Q: The target is a bacterial parvulin-like PPIase with this sequence: MPQAEARHILVEDETLCAELKSKIQNGEDFSEVAKTHSICPSSQQGGDLGKFGPGQMVQEFDSVVFSTDLNEVQGPIKTQFGYHLIEVTSRTD

The starting binder is an antibody Fv: VH: QVQLVQSGAEVKKPGASVKVSCKASGYNILDYLYHWVRQAPGQGLEWMGRIFAYKGVTKYAPRLQDRVTMTRDTSTSTVYMELSSLRSEDTAVYYCARDPIIYPPSEFYWGQGTTVTVSS VL: DVVMTQSPLSLPVTLGQPASISCKSSQSLDDEDLKSTLNWFQQRPGQSPRRLIYEYSKRESGVPDRFSGSGSGTDFTLKISRVEAEDVGVYYCMQDSADSATFGQGTRLEIK

Structure prediction before any mutation:
Amino acid sequence: MPQAEARHILVEDETLCAELKSKIQNGEDFSEVAKTHSICPSSQQGGDLGKFGPGQMVQEFDSVVFSTDLNEVQGPIKTQFGYHLIEVTSRTD
Amino acid sequence: QVQLVQSGAEVKKPGASVKVSCKASGYNILDYLYHWVRQAPGQGLEWMGRIFAYKGVTKYAPRLQDRVTMTRDTSTSTVYMELSSLRSEDTAVYYCARDPIIYPPSEFYWGQGTTVTVSS
Amino acid sequence: DVVMTQSPLSLPVTLGQPASISCKSSQSLDDEDLKSTLNWFQQRPGQSPRRLIYEYSKRESGVPDRFSGSGSGTDFTLKISRVEAEDVGVYYCMQDSADSATFGQGTRLEIK
């Protein structure tokens, strides 16, 4: 069974989400950006979601986590909760 | 054991306000999003809004946004919904509901409901 | 802004027979993963609602496998393969988006 580890940032505004992506791509620390801006409780741990398998997250999240390159910030990704930045930090086959 | 317990029934006059509480136990209230949903007698469910308990970020139904306020108190593990300028059509059972956010296999859990009656 | 329209509004069924409840959205939910925002709730008489189906087709933990959800575009369906006495109640679809959520008007399921 494949498993992944990821971290994320959730904000309400798409424009803010894109700005935060730019900041991280330009060298700002993902974990500190998450603690400052993310409205998800995982922000307390720098956006860390821990380990999970396929189907354990909302579908939009699941698609990104099991199909994209490691250590690259993905997003903005829309869910019913707002806009996400997602970074997969490990994945097993 | 997980519990989401709401405050007791209230009777209000038109023009007053009501503040309904929803108290969490058995888990950290900050880990969830809370919806407020009401149901007038004999009617369907109406979504009123939601609050991300961690940072207190809210979104309200457009029809109610001028009258509804949702807050939380992290020290008492409680979320609140306040509705002002009450009218007779606000008579309803008011529910809070816990949303696990990005973990949909987790339980979406409802409080027992709070009856609010608005009459003169 | 999405309006959810359910049919039928009243659904008498014979015990052991199938039941089907329709929910139609005012906008297609196929684009941009919007159909993953479609939920079904059950409210038994005198009780709080409970979620049965999330992401239009996935069963909540503890929900019997006789309940199934399906659909695409504007049309979504909740099916009960064999109705049991405990299934009496009102069923609601709900579309939940980042901006707001809306419920259908409800379908009352009764044993005839």

How does it sit on the target?

A: Every structure here is computed, and every outcome is a prediction about binding rather than a measurement. Numbering runs sequentially along each chain, and binder residues are marked heavy or light.

Heavy Leu33, Phe52, Asp99, Ile101 and Ile102 gather around target Phe81, and heavy Ile102 also reaches target Leu49, Met57 and Phe61. CDR-H2 lies along the target stretch from Thr36 to Gln44, while the light chain meets target Val58, Gln59, Glu60 and Gln80.

Q: What does heavy Lys55Asn do in the first round?

A: It ranks far lower, so the start remains the current lead. This CDR-H2 lysine hydrogen-bonds to the backbone of target Thr36 and Ser38, and with asparagine the binder cannot be placed reliably. Asparagine is shorter and uncharged, so it may be a poor partner for backbone carbonyls at the end of a helix.

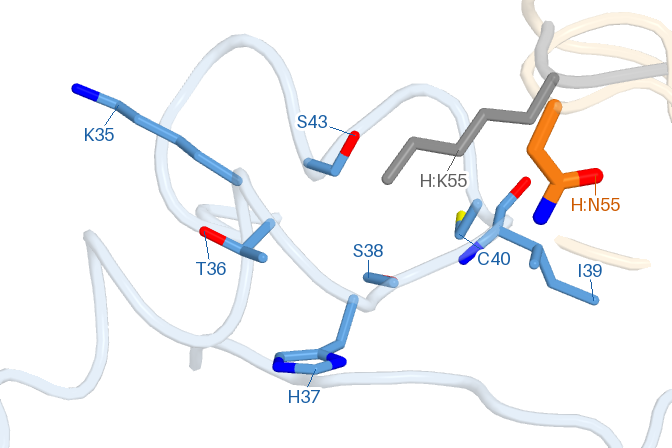
Heavy Lys55Asn is overlaid on the earlier pose near target Thr36 and Ser38, with the old side chain gray, the new one orange and target residues blue. These views use one predicted model apiece and draw its polar contacts as dashes; the text follows the consensus of the predictions, so the two can differ.

Q: What about heavy Pro104Leu, in CDR-H3?

A: Predicted binding is much stronger, and this becomes the current lead. Proline only grazes target Gln56. Leucine makes a backbone-to-backbone hydrogen bond with it and rests against target Gln56, Met57 and Val58. It offers both a backbone NH, which proline lacks, and a larger nonpolar side chain, and either could contribute.

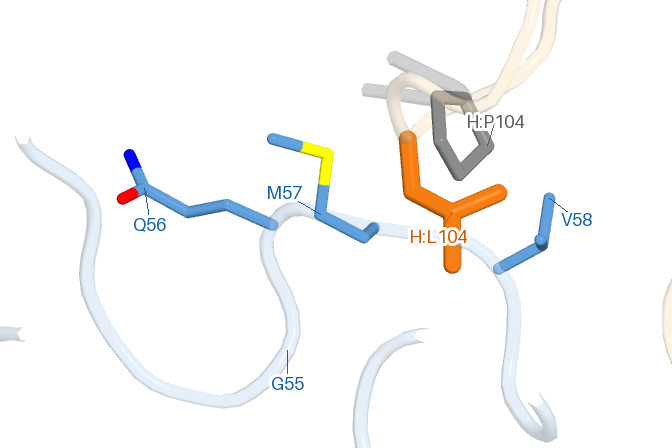
Heavy Pro104Leu is shown with target Gln56, Met57 and Val58.

Q: How does heavy Lys55Leu fare?

A: The modelled interface deteriorates sharply. In the current lead, the lysine lies against target Ser38 and bonds to its backbone; leucine yields no dependable binding pose. Since both a polar and a nonpolar replacement fall short, lysine's reach and positive charge probably matter.

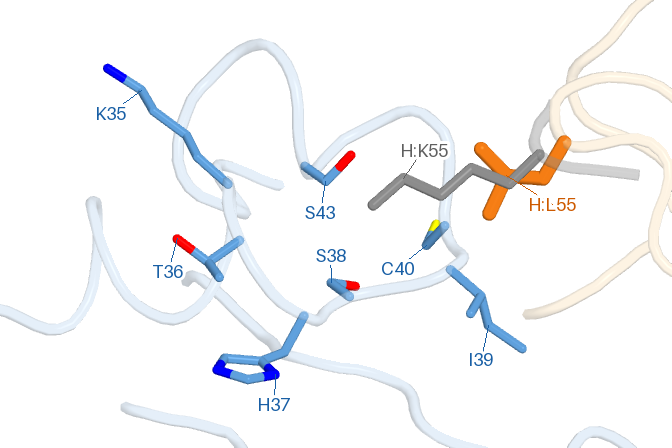
Heavy Lys55Leu appears beside target Lys35, Thr36 and Ser38.

Q: And heavy Leu104Gly together with light Ala98Arg?

A: The pair ranks lower. Glycine loses the backbone bond to target Gln56 and most of leucine's packing. In CDR-L3, alanine's contact with target Gly82 gives way to an arginine near the similarly charged target Lys78, although light Asp31 gains a salt bridge to that lysine. Either mutation could be responsible.

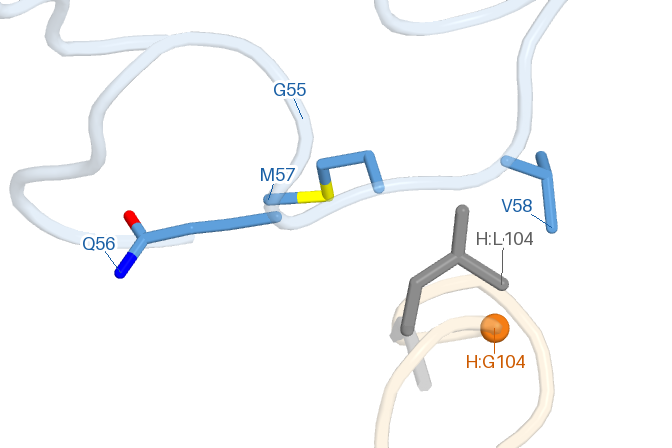
Heavy Leu104Gly is drawn with target Gln56, Met57 and Val58.

Q: What happens with heavy Ile101Asp?

A: It is predicted to diminish binding greatly. This CDR-H3 isoleucine sits against target Phe81, which aspartate hardly reaches. A short, charged side chain is probably a poor cover for an aromatic ring.

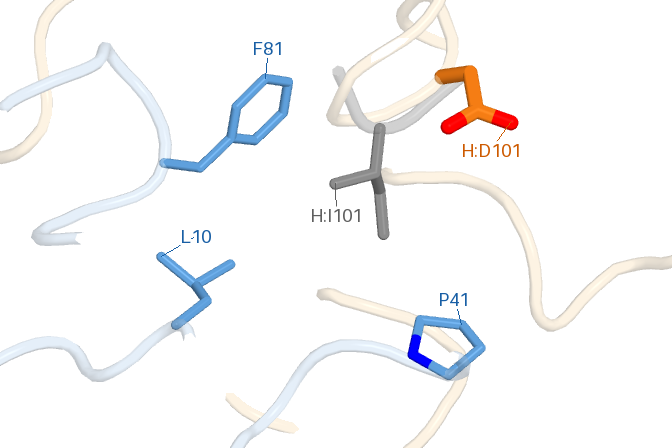
Heavy Ile101Asp is shown near target Leu10, Pro41 and Phe81.

Q: What about heavy Asp31Ile, in CDR-H1?

A: Predicted binding is much weaker, and the variant's placement is uncertain. Aspartate only brushes target Pro41, so the contacts do not explain the loss.

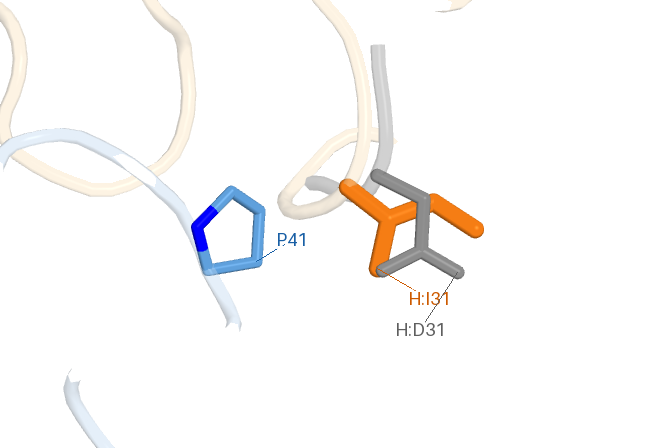
Heavy Asp31Ile appears with target Pro41.

Q: How does light Ser36Thr compare?

A: It ranks about level and is not kept. In CDR-L1 of the current lead, serine skims target Gln59. Threonine leans on that residue and hydrogen-bonds to target Glu60, but the added contacts bring no evident advantage.

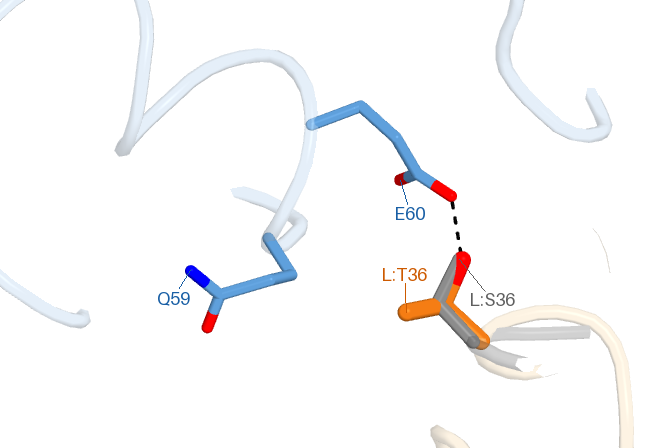
Light Ser36Thr is drawn beside target Gln59 and Glu60.

Q: What does heavy Ile102Leu do?

A: The modelled interface improves, making this the current lead. Both CDR-H3 residues touch target Leu49 and Met57 and form a backbone hydrogen bond with target Val58. Leucine trades contact with target Phe81 for Phe61, so branching farther from the backbone may suit this hydrophobic pocket.

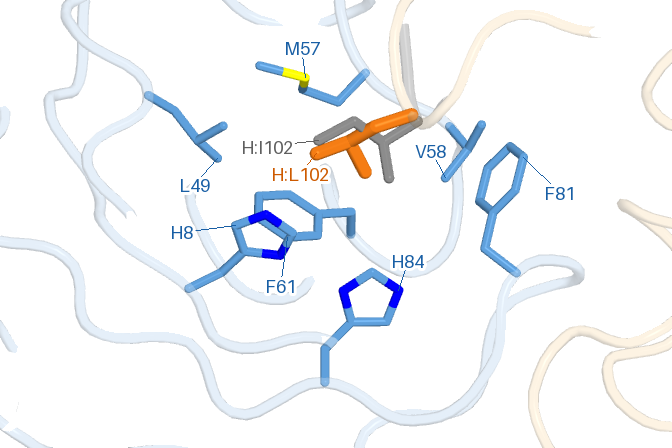
Heavy Ile102Leu is shown among target Leu49, Met57, Val58, Phe61 and Phe81.

Q: And light Lys35Leu?

A: Predicted binding is essentially unchanged, and the current lead stays. This CDR-L1 lysine has no consistent target contact. Leucine settles against target Lys78, and light Asp33 and Leu34 gain backbone hydrogen bonds to that residue. Packing on target Glu60 and Gly82 is lost, which may offset the gains.

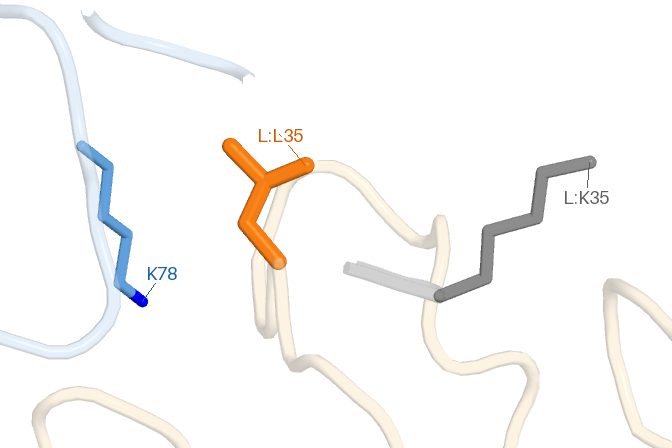
Light Lys35Leu appears near target Lys78, with the old binder overlaid on the new pose.

Q: What comes of heavy Tyr103Arg?

A: It ranks about the same and is not adopted in this round. Arginine preserves the CDR-H3 tyrosine's contact with target Met57 and adds a hydrogen bond to the backbone of target Leu49. The aromatic ring seems dispensable here.

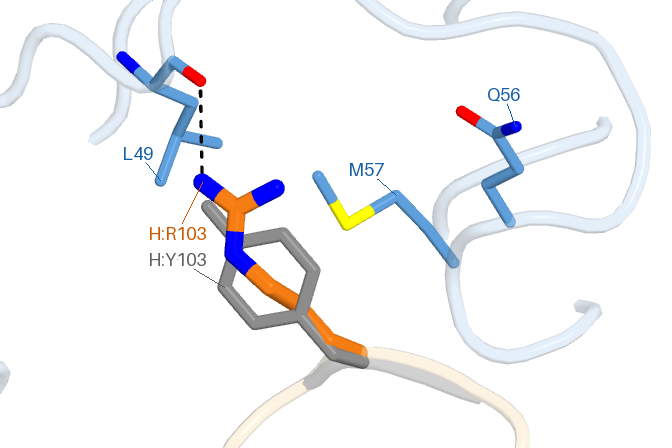
Heavy Tyr103Arg is drawn with target Leu49, Gln56 and Met57.

Q: What about heavy Leu104Gly on its own?

A: The modelled interface deteriorates severely. The backbone bond to target Gln56 disappears, contact with target Met57 and Val58 fades, and heavy Leu102 also loses target Met57. Glycine has a backbone NH, so that group alone is apparently insufficient. Leucine's side chain probably holds the loop where the bond can form.

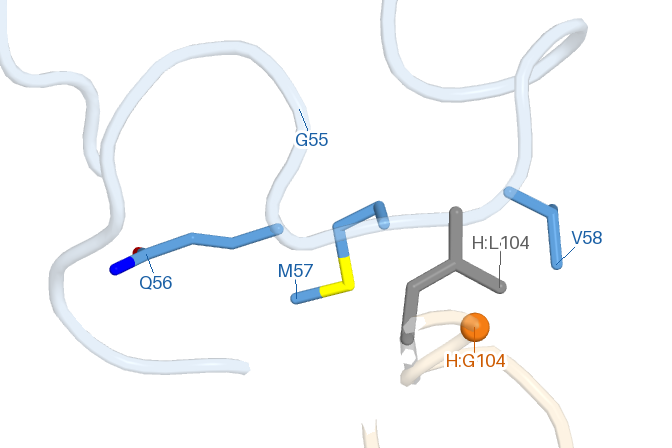
Heavy Leu104Gly is shown beside target Gly55, Gln56, Met57 and Val58.

Q: How do heavy Tyr54Pro and heavy Leu102Gln fare together?

A: They rank far lower, with no trustworthy pose. In the current lead, the CDR-H2 tyrosine covers target Ile39, Cys40, Pro41 and Gln44, and the leucine nestles among target Leu49, Met57 and Phe61. Proline may distort its loop, and glutamine may be too polar for the pocket, but this round cannot separate the effects.

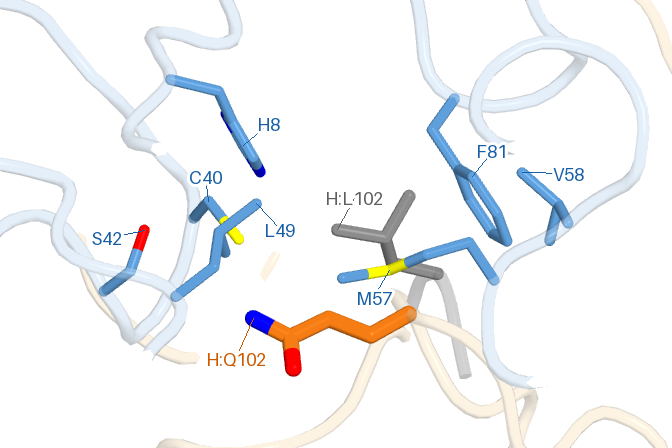
Heavy Leu102Gln appears with target Leu49, Met57, Val58 and Phe81.

Q: And heavy Tyr54Thr with heavy Tyr103Ser?

A: Predicted binding is weaker. Threonine keeps target Cys40 and Pro41 but loses Ile39 and Gln44. Serine gives up target Met57 and scarcely meets Gln56, while heavy Leu102 loses target Leu49 and Met57. Smaller side chains plausibly leave the surface less well covered, though neither mutation can be blamed alone.

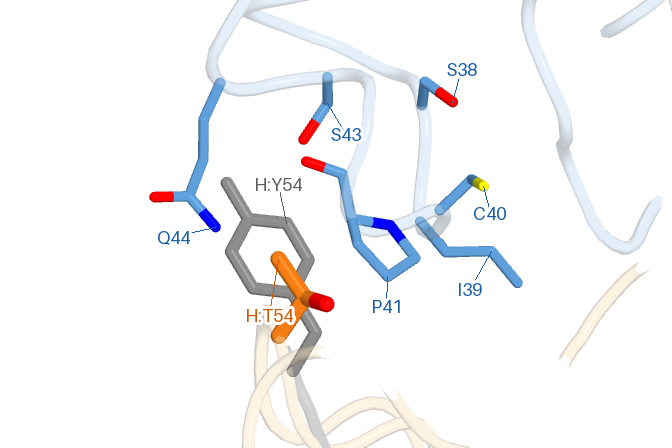
Heavy Tyr54Thr is drawn near target Ile39, Cys40, Pro41 and Gln44.

Q: What do heavy Pro100Glu and heavy Tyr103Arg do together?

A: They are predicted to boost binding, and both enter the current lead. Arginine again keeps target Met57 and bonds to the backbone of target Leu49. Elsewhere, heavy Lys55 gains a bond to the backbone of target Lys35 and contact with target Ser38. Because arginine alone is neutral, the glutamate seems to matter, by itself or in combination. Like proline, it only grazes target Phe81, so its direct contacts do not explain why.

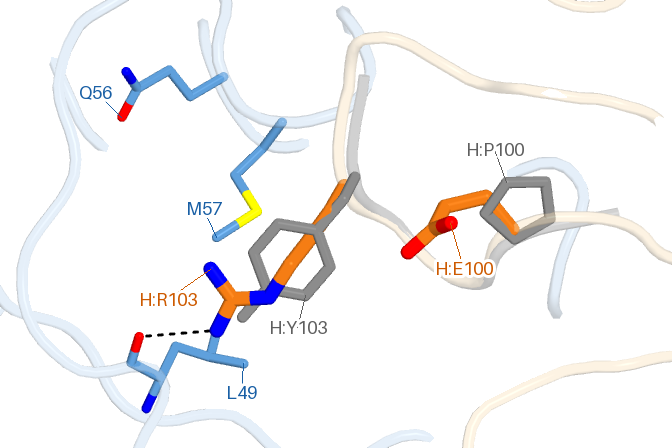
Heavy Tyr103Arg and Pro100Glu are shown with target Leu49, Gln56 and Met57.

Q: What is the effect of light Ser36Ala?

A: Predicted binding holds steady, and serine stays. Alanine exchanges the hydrogen bond to target Glu60 for contact with target Gln59, against which light Glu55 no longer packs. The hydroxyl appears optional.

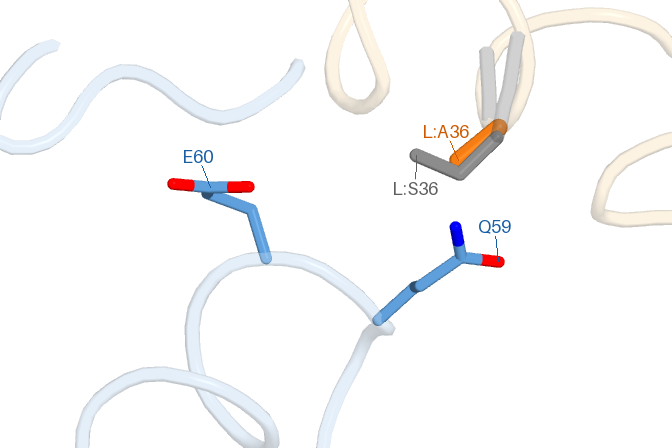
Light Ser36Ala appears beside target Gln59 and Glu60.

Q: Which design ranks highest overall?

A: The one carrying heavy Pro100Glu, Ile102Leu, Tyr103Arg and Pro104Leu, all in CDR-H3. It ranks far higher than the start, and its interface is predicted with confidence.

Its sequence is: VH: QVQLVQSGAEVKKPGASVKVSCKASGYNILDYLYHWVRQAPGQGLEWMGRIFAYKGVTKYAPRLQDRVTMTRDTSTSTVYMELSSLRSEDTAVYYCARDEILRLPSEFYWGQGTTVTVSS VL: DVVMTQSPLSLPVTLGQPASISCKSSQSLDDEDLKSTLNWFQQRPGQSPRRLIYEYSKRESGVPDRFSGSGSGTDFTLKISRVEAEDVGVYYCMQDSADSATFGQGTRLEIK

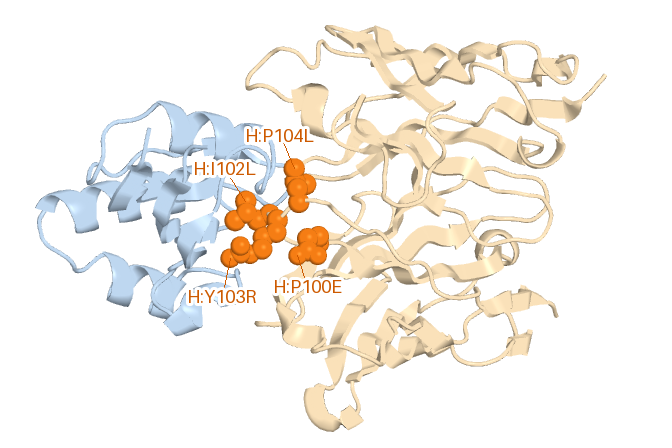
The whole final complex shows the target in pale blue and the binder in pale orange, with side chains that differ from the start as orange spheres.

Q: What does this target want from a binder?

A: The predictions favor a CDR-H3 that bonds to the backbone of target Gln56 and Val58 while covering the nearby nonpolar surface. That means leucine at heavy 102 and 104, with hydrophobic heavy Ile101 against target Phe81. Heavy 103 suits a side chain long enough to reach target Met57, preferably arginine paired with heavy Glu100. In CDR-H2, they favor heavy Lys55 for bonding to the target backbone and, less certainly, a broad residue such as heavy Tyr54.

They disfavor glycine or proline at heavy 104, aspartate at heavy 101, asparagine or leucine at heavy 55, and isoleucine in place of heavy Asp31. Paired mutations also suggest caution with a polar residue at heavy 102 or positive charge near target Lys78. Light 35 and 36 tolerate the changes tried, but extra contacts there bring no predicted gain.